# Side-chain replacements in an antibody against bacterial thioredoxin

Target, bacterial thioredoxin: MPTVELTKENFEQTVTGSEIVLIDFWTGWCGPCRMFGPVYEKAAERHQDIVFGKVDTEAQPELAGAFQISSIPTLMAVRDRTVLYAQPGALPPQALEELIARIRSVDMDDVHRQAATRAAERN

Starting antibody Fv: VH: QVQLVESGGGVVRPGRSLRLSCAASGFTVSDYDMNWVRQAPGKGLEWVAYIEKKSDRKYYRDSVKGRFTISRDDSKNTLYLQMNSLRTEDTAVYYCARQDDFEKKSKYIYYAMAVWGLGTTVTVSS VL: DIVMTQSPLSLSVTPGEPASISCRSSQSLQLSEDDSLLDWYLQKPGHSPQLLIYLASNRYSGVPDRFSGSGSGTEYTLKISRVEAEDVGVYYCMQQLEFPLTFGQGTKLEIK

The predicted pose of the binder on its target:
Amino acid sequence: MPTVELTKENFEQTVTGSEIVLIDFWTGWCGPCRMFGPVYEKAAERHQDIVFGKVDTEAQPELAGAFQISSIPTLMAVRDRTVLYAQPGALPPQALEELIARIRSVDMDDVHRQAATRAAERN
Amino acid sequence: QVQLVESGGGVVRPGRSLRLSCAASGFTVSDYDMNWVRQAPGKGLEWVAYIEKKSDRKYYRDSVKGRFTISRDDSKNTLYLQMNSLRTEDTAVYYCARQDDFEKKSKYIYYAMAVWGLGTTVTVSS
Amino acid sequence: DIVMTQSPLSLSVTPGEPASISCRSSQSLQLSEDDSLLDWYLQKPGHSPQLLIYLASNRYSGVPDRFSGSGSGTEYTLKISRVEAEDVGVYYCMQQLEFPLTFGQGTKLEIK
Repeated sequence: MPTVELTKENFEQTVTGSEIVLIDFWTGWCGPCRMFGPVYEKAAERHQDIVFGKVDTEAQPELAGAFQISSIPTLMAVRDRTVLYAQPGALPPQALEELIARIRSVDMDDVHRQAATRAAERN
Repeated sequence: QVQLVESGGGVVRPGRSLRLSCAASGFTVSDYDMNWVRQAPGKGLEWVAYIEKKSDRKYYRDSVKGRFTISRDDSKNTLYLQMNSLRTEDTAVYYCARQDDFEKKSKYIYYAMAVWGLGTTVTVSS
Repeated sequence: DIVMTQSPLSLSVTPGEPASISCRSSQSLQLSEDDSLLDWYLQKPGHSPQLLIYLASNRYSGVPDRFSGSGSGTEYTLKISRVEAEDVGVYYCMQQLEFPLTFGQGTKLEIK
């Protein structure tokens, strides 16, 4: 199975155990979620170095709440335990591939430097 | 070549049950999302129930939840609607409809009811 | 539930003349800037419904190019550039944003 069901029990281990994790927050009654599902599954087959997680928001309300998910579907991208993308909406195949390419090309040292600077400024 | 044929309609009294069948030919019923849609005499179309391919997740309009069950039998290539506790407002022609995939016209995989059966009539009266 | 409202409910057209049918939804049906989760169906007298338009503007296979769909947000339109006798029937819009799937009331098209 190329995609992984994420639950409150396995979420932290999955996100910390892999360099890049995508997360699809979804539910079955949602039309756009049903359209996005096949796009996401096909991408998972093409990118076997990335963990493609799925959170059923009706089955995992605590996870959905922890990330303030108020609209579905929502796609989140995590690299090195840093959220780089979190947007509602269903992406078409080309847009998802472009997002993945952007996530792969991110200079993570620069991301961590900027995060440290912003934290210092708030203090 | 692709065809859907409903059967099992009839005249029944309120409180009784009926099972509608939708026989599929030219395709495998479990490869597609499937719907039941009804039309009361002289009225518009009303969606009733939906079953997802593969997962068999099922969805219903509120007025039939708990009374109607959508299902399929892969060995017979047939979709069913079990209708229990029938009411007069359930009187309608019942259609089954297949959700087809539309990949070439949009960047998404979109689904829409492109194949419809002929309909079977259910009359609930005392 | 998403309420779909069609207007007019009845339309009488001289053959060769254009026709326009409106559909309004109680909330936006847009998936993206270019895509809306709305379909159009025609039910000819004595027949099962048939798909005309999907994603607001895409003609289903075999549908004549005199049919076109447009709209966004909460307002959608089906147009027939030149009505023919075979176009008689009832036209329905339907939303697929969320369950329950819901149709408009229908617009009956007749020939004068």

Numbering runs sequentially along each chain. Antibody residues carry a VH or VL label, and unlabelled residues belong to the target.

The site runs from W26 through the W29 loop into a helix bearing P32, R34, M35, P38 and V39. D56, E58 and the stretch from A90 to P93 complete this largely nonpolar surface.

All structures and outcomes here come from computation, not from measurement. Each trial alters the current lead, initially the starting design.

## Trial 1: VH Q99E

For binding, is VH Q99E an improvement or a regression over the starting design?

Prediction: An improvement.

In CDR-H3, VH Q99 has no stable contact with the target, whereas glutamate forms a salt bridge with R34. VH D33 and VH Y50 also engage R34, and VH Y59 gains a hydrogen bond to the W29 backbone. Surrounding the positive arginine with acidic partners probably explains the gain. This variant becomes the current lead.

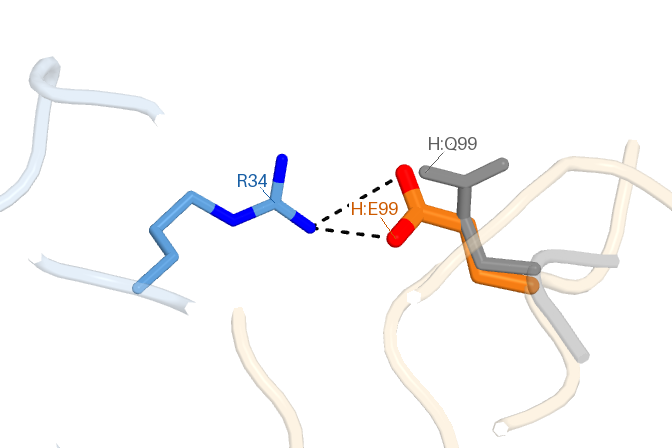
VH Q99E beside R34, with the old side chain gray, the new one orange and the target blue. In every panel, a dashed line is a polar contact in that particular model; the discussion ignores those that don't recur across predictions.

## Trial 2: VH D33Y/VL L37I

Does VH D33Y/VL L37I leave binding increased, decreased or unchanged?

Prediction: Greatly decreased.

In CDR-H1, tyrosine packs against R34 but cannot keep the aspartate's salt bridge. In CDR-L1, isoleucine retains the leucine's contact with M35 and loses P32. Either loss could matter, and this trial cannot separate them. Neither replacement is kept.

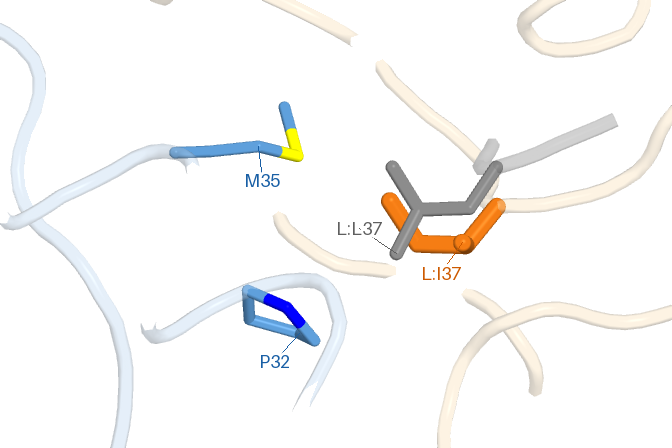
VL L37I with target P32 and M35.

## Trial 3: VH D33Y

Is VH D33Y alone a good or a bad idea for binding?

Prediction: A bad idea; modelled binding drops.

Packing again replaces the salt bridge to R34, and a new hydrogen bond from VL Q96 to that arginine does not make up for it. The charge appears to matter. The milder drop than in trial 2 suggests that VL L37I added harm there. The lead keeps VH D33.

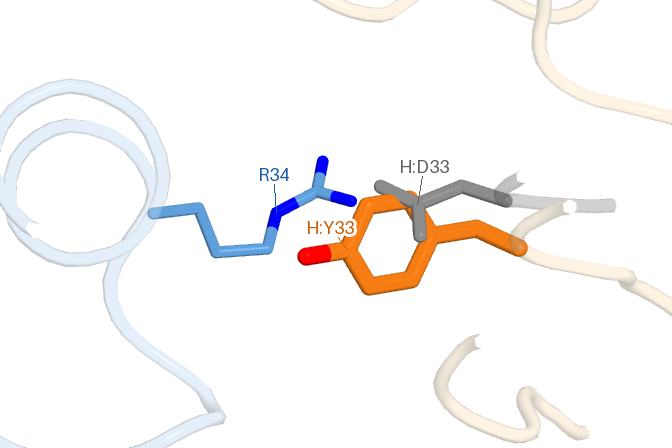
VH D33Y beside target R34.

## Trial 4: VH Y59L/VH K107M

Is VH Y59L/VH K107M an improvement or a regression over the current lead?

Prediction: Neither; it performs on par.

VH Y59 in CDR-H2 hydrogen-bonds to E58 and the backbone of G28 and W29. Leucine only grazes that loop, and VH R57 loses its salt bridge to D56. In CDR-H3, methionine rests against P92 where lysine merely brushed P93. This packing may offset the losses, or both changes may matter little. The lead stands.

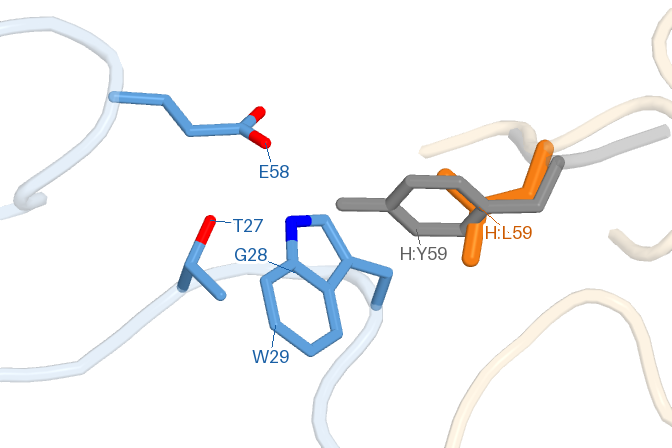
VH Y59L with target G28, W29 and E58.

## Trial 5: VH R57N

With VH R57N, is binding increased, decreased or unchanged?

Prediction: Decreased.

The long CDR-H2 arginine lies against W26 and pairs with D56. Asparagine, shorter and neutral, hardly reaches W26. VH Y59 also loses hydrogen bonds to W29 and E58, and VH I109 leaves P38. Since trial 4 lost the D56 bridge at no net cost, these wider losses may contribute. The arginine stays.

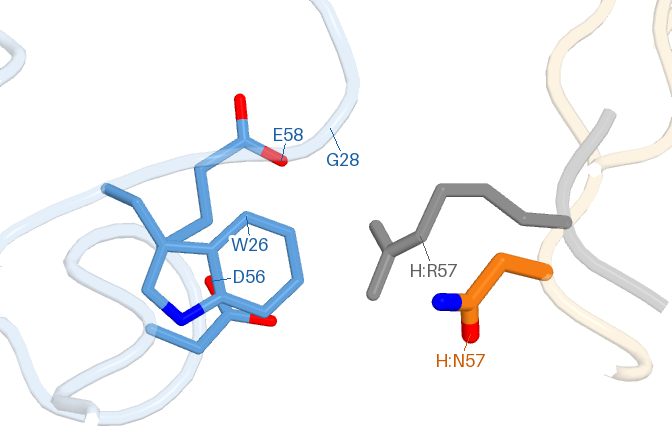
VH R57N with target W26, D56 and E58.

## Trial 6: VH E99R

VH E99R: good idea or bad idea for binding?

Prediction: A bad idea; expected binding falls sharply.

The CDR-H3 glutamate that paired with R34 becomes a larger, positive residue. Repulsion and crowding are plausible causes, although the variant cannot be placed reliably on the target. The lead keeps VH E99.

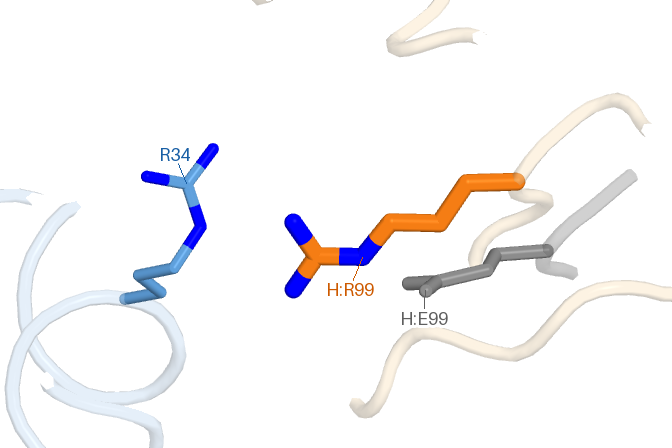
VH E99R beside target R34.

## Trial 7: VH Y108D/VL L37I

Does VH Y108D/VL L37I improve on the current lead or fall behind it?

Prediction: It falls far behind.

In the lead, VH Y108 of CDR-H3 covers M35 and P92, while VL L37 touches P32 and M35. The variant's pose is too uncertain to assign contacts. Aspartate would probably be costly to bury against this nonpolar patch, but VL L37I may share the blame. Both are dropped.

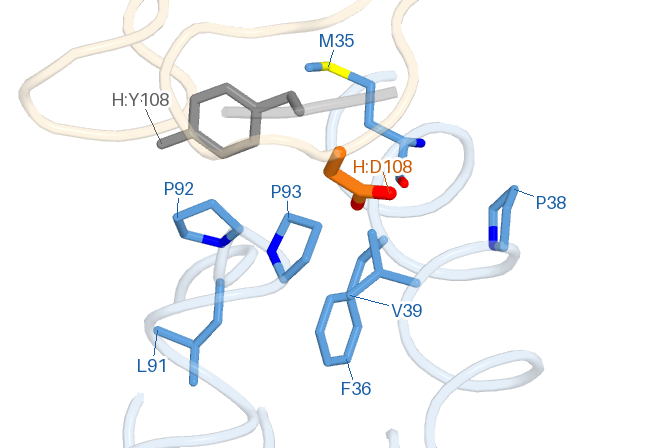
VH Y108D laid onto the earlier design's pose, near target M35, V39 and P92.

## Trial 8: VH Y50H/VH R57I

Is binding increased, decreased or unchanged by VH Y50H/VH R57I?

Prediction: Greatly decreased.

Both positions lie in CDR-H2. Histidine offers a smaller ring where VH Y50 leans on R34, and isoleucine lacks the reach and charge that VH R57 brings to W26 and D56. No dependable binding geometry emerges, and neither replacement can be singled out. The lead is retained.

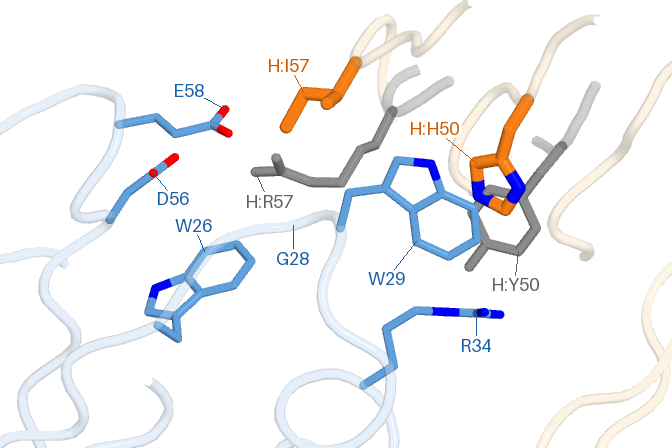
VH Y50H/VH R57I with target W26, W29, R34 and D56.

## Trial 9: VH R57S

Is VH R57S a good or a bad move for binding?

Prediction: A bad move; computed binding weakens.

Serine makes no lasting target contact, giving up W26 and D56. VH Y59 and VH I109 suffer the same losses as with asparagine. Together, these short replacements suggest that arginine also helps hold other parts of the interface in position. It remains in the lead.

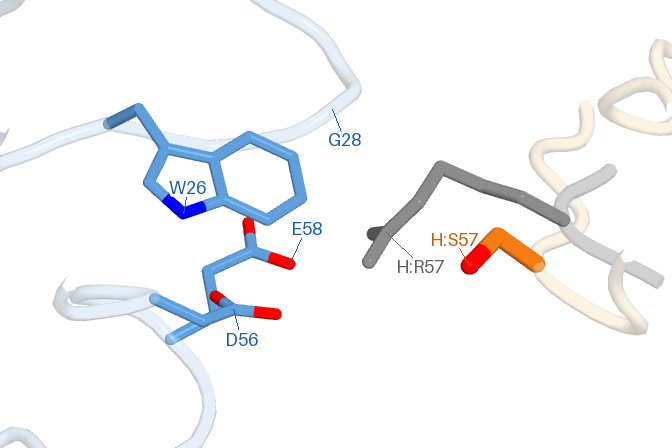
VH R57S with target W26, D56 and E58.

## Trial 10: VH I109V

For binding, is VH I109V an improvement or a regression?

Prediction: Neither; it matches the current lead.

Valine packs against P38 just as this CDR-H3 isoleucine does, so the extra carbon seems dispensable. The replacement is not carried forward.

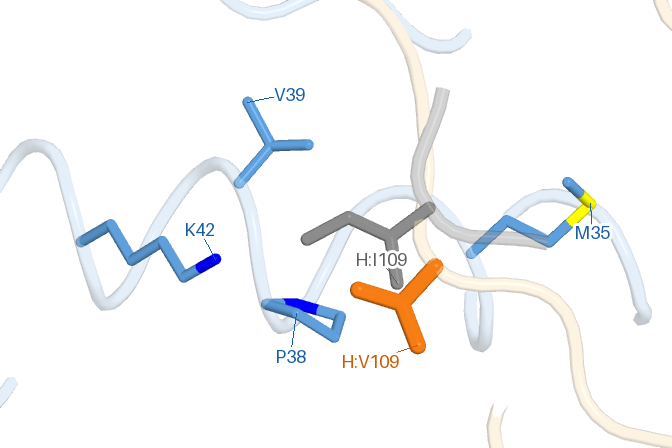
VH I109V with target M35, P38, V39 and K42.

## Trial 11: VH D33E/VH Y110E

Does VH D33E/VH Y110E increase binding, decrease it or leave it unchanged?

Prediction: Binding decreases.

VH E33 keeps the aspartate's charge yet only skims R34, suggesting that the salt bridge also depends on length. In CDR-H3, VH E110 gives up the tyrosine's packing against M35. VL L31 loses M35 too, though VH Y111 picks it up. Either replacement could be responsible, and neither is kept.

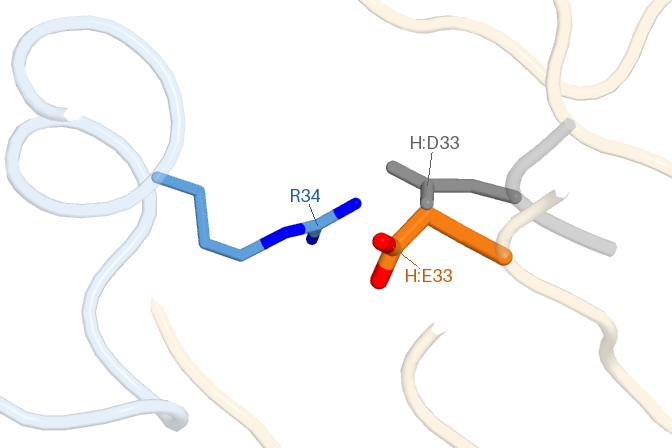
VH D33E beside target R34.

## Trial 12: VL L97W

VL L97W: good idea or bad idea for binding?

Prediction: A good idea; predicted affinity rises.

At this CDR-L3 position, both residues pack against P32 and form a backbone-to-backbone hydrogen bond with G31. A broad indole ring may cover proline better, but the unchanged contacts do not explain the gain. VL W97 joins the current lead.

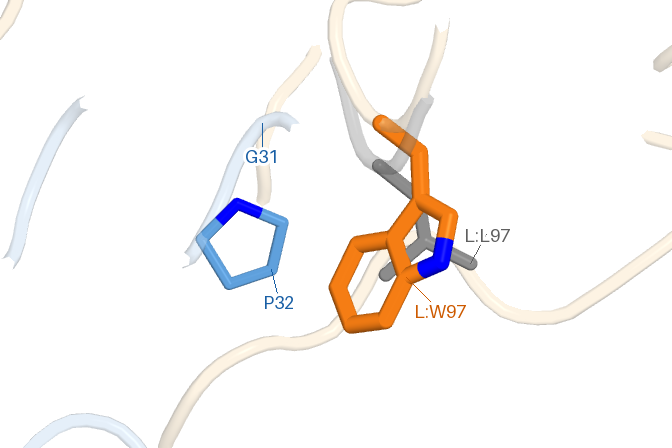
VL L97W with target G31 and P32.

## Trial 13: VH K104T/VH Y108F

Is VH K104T/VH Y108F an improvement or a regression over the current lead?

Prediction: An improvement.

Phenylalanine gives up the tyrosine's hydrogen bond to the A90 backbone, keeps its packing against M35, A90, L91 and P92, and adds V39. Also in CDR-H3, VH T104 brushes M35 where lysine had no persistent contact, and VH E103 loses a salt bridge to K42. A less polar ring may suit this patch, but the credit belongs to the pair. Both are carried forward.

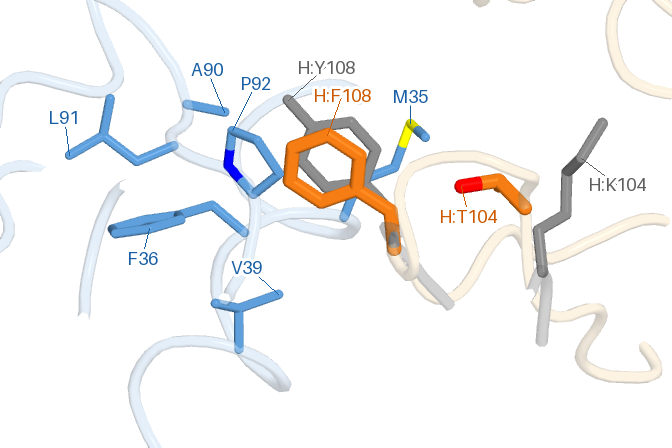
VH K104T/VH Y108F with target M35, V39, A90, L91 and P92.

## Trial 14: VH Y59P/VH F108Y

With VH Y59P/VH F108Y, is binding increased, decreased or unchanged?

Prediction: Decreased.

Proline loses the packing and hydrogen bonds that VH Y59 makes with G28 and W29, and it may strain the antibody backbone. VH Y108 regains its hydrogen bond to A90 but no longer packs against V39 or A90. The cost cannot be divided between them, and the lead stands.

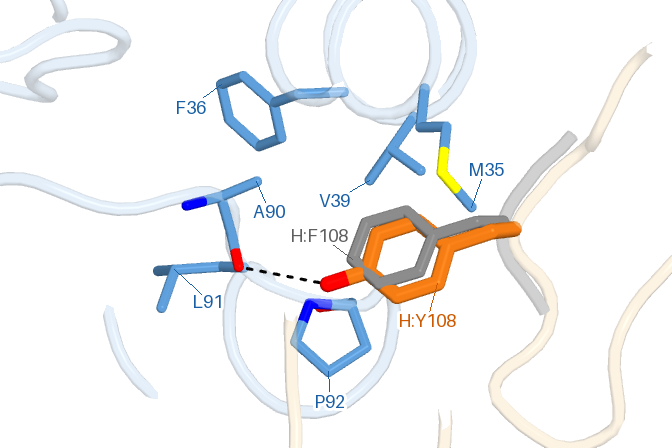
VH F108Y with target M35, V39, A90 and P92.

## Trial 15: VL E98M

Is VL E98M a good or a bad idea for binding?

Prediction: Neither, really; modelled binding holds steady.

Glutamate and methionine both lie against W29 from CDR-L3, so the contact probably does not depend on charge. The lead keeps VL E98.

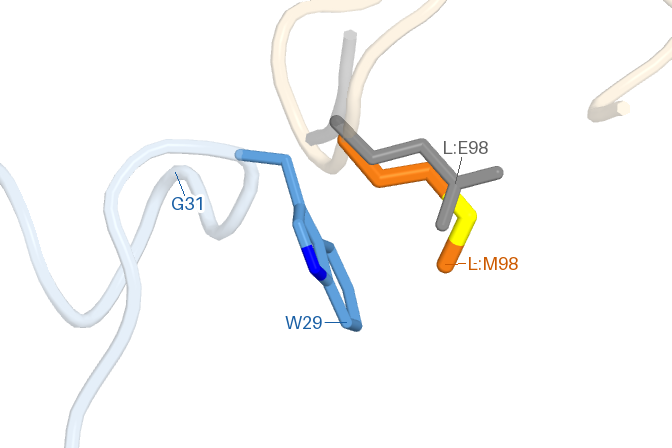
VL E98M with target W29 and G31.

## Trial 16: VH F108L

Does VH F108L improve on the current lead or fall behind it?

Prediction: Neither; it performs about equally.

Leucine retains M35 and P92 but loses the phenylalanine's contacts with V39, A90 and L91. VH S106 now touches P92, which may compensate. An aromatic ring appears unnecessary here, though the lead keeps VH F108.

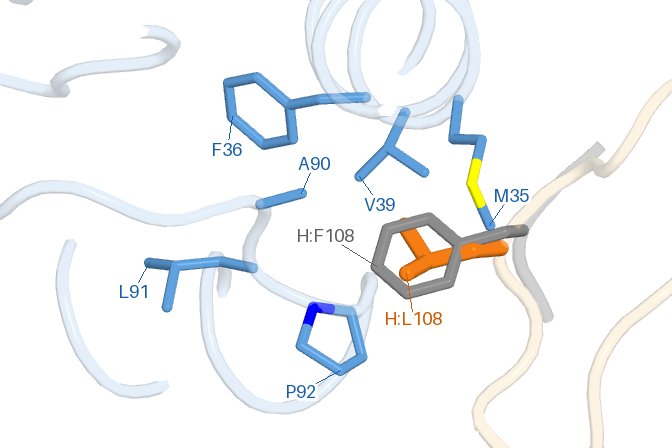
VH F108L with target M35, V39, A90, L91 and P92.

## The resulting design

The best design comes from trial 13 and carries VH Q99E/VH K104T/VH Y108F/VL L97W. It is predicted to bind far better than the start, and its interface is modelled with confidence.

Final sequence: VH: QVQLVESGGGVVRPGRSLRLSCAASGFTVSDYDMNWVRQAPGKGLEWVAYIEKKSDRKYYRDSVKGRFTISRDDSKNTLYLQMNSLRTEDTAVYYCAREDDFETKSKFIYYAMAVWGLGTTVTVSS VL: DIVMTQSPLSLSVTPGEPASISCRSSQSLQLSEDDSLLDWYLQKPGHSPQLLIYLASNRYSGVPDRFSGSGSGTEYTLKISRVEAEDVGVYYCMQQWEFPLTFGQGTKLEIK

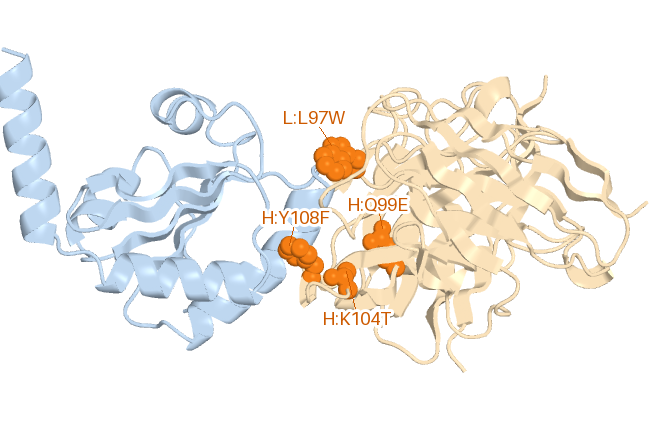
The final complex, with the target pale blue, the antibody pale orange and side chains that differ from the start as orange spheres.

## What this target wants from a binder

The predictions favor acidic partners for R34, namely aspartate at VH 33 and glutamate at VH 99, with VH Y50 packed alongside. At VH 57 they prefer arginine, which reaches both W26 and D56.

Elsewhere they favor nonpolar coverage: tryptophan at VL 97 against P32, phenylalanine or leucine at VH 108 over M35 and P92, and isoleucine or valine at VH 109 against P38. VL 98 accepts glutamate or methionine. The best model also has backbone hydrogen bonds from VL W97 to G31 and from VL F99 to W29.

The predictions argue against arginine at VH 99, tyrosine at VH 33 and short polar residues at VH 57. Acids at VH 108 or VH 110, along with VH D33E, VH Y50H, VH R57I, VH Y59P and VL L37I, also warrant caution, although the evidence against them comes only from paired replacements.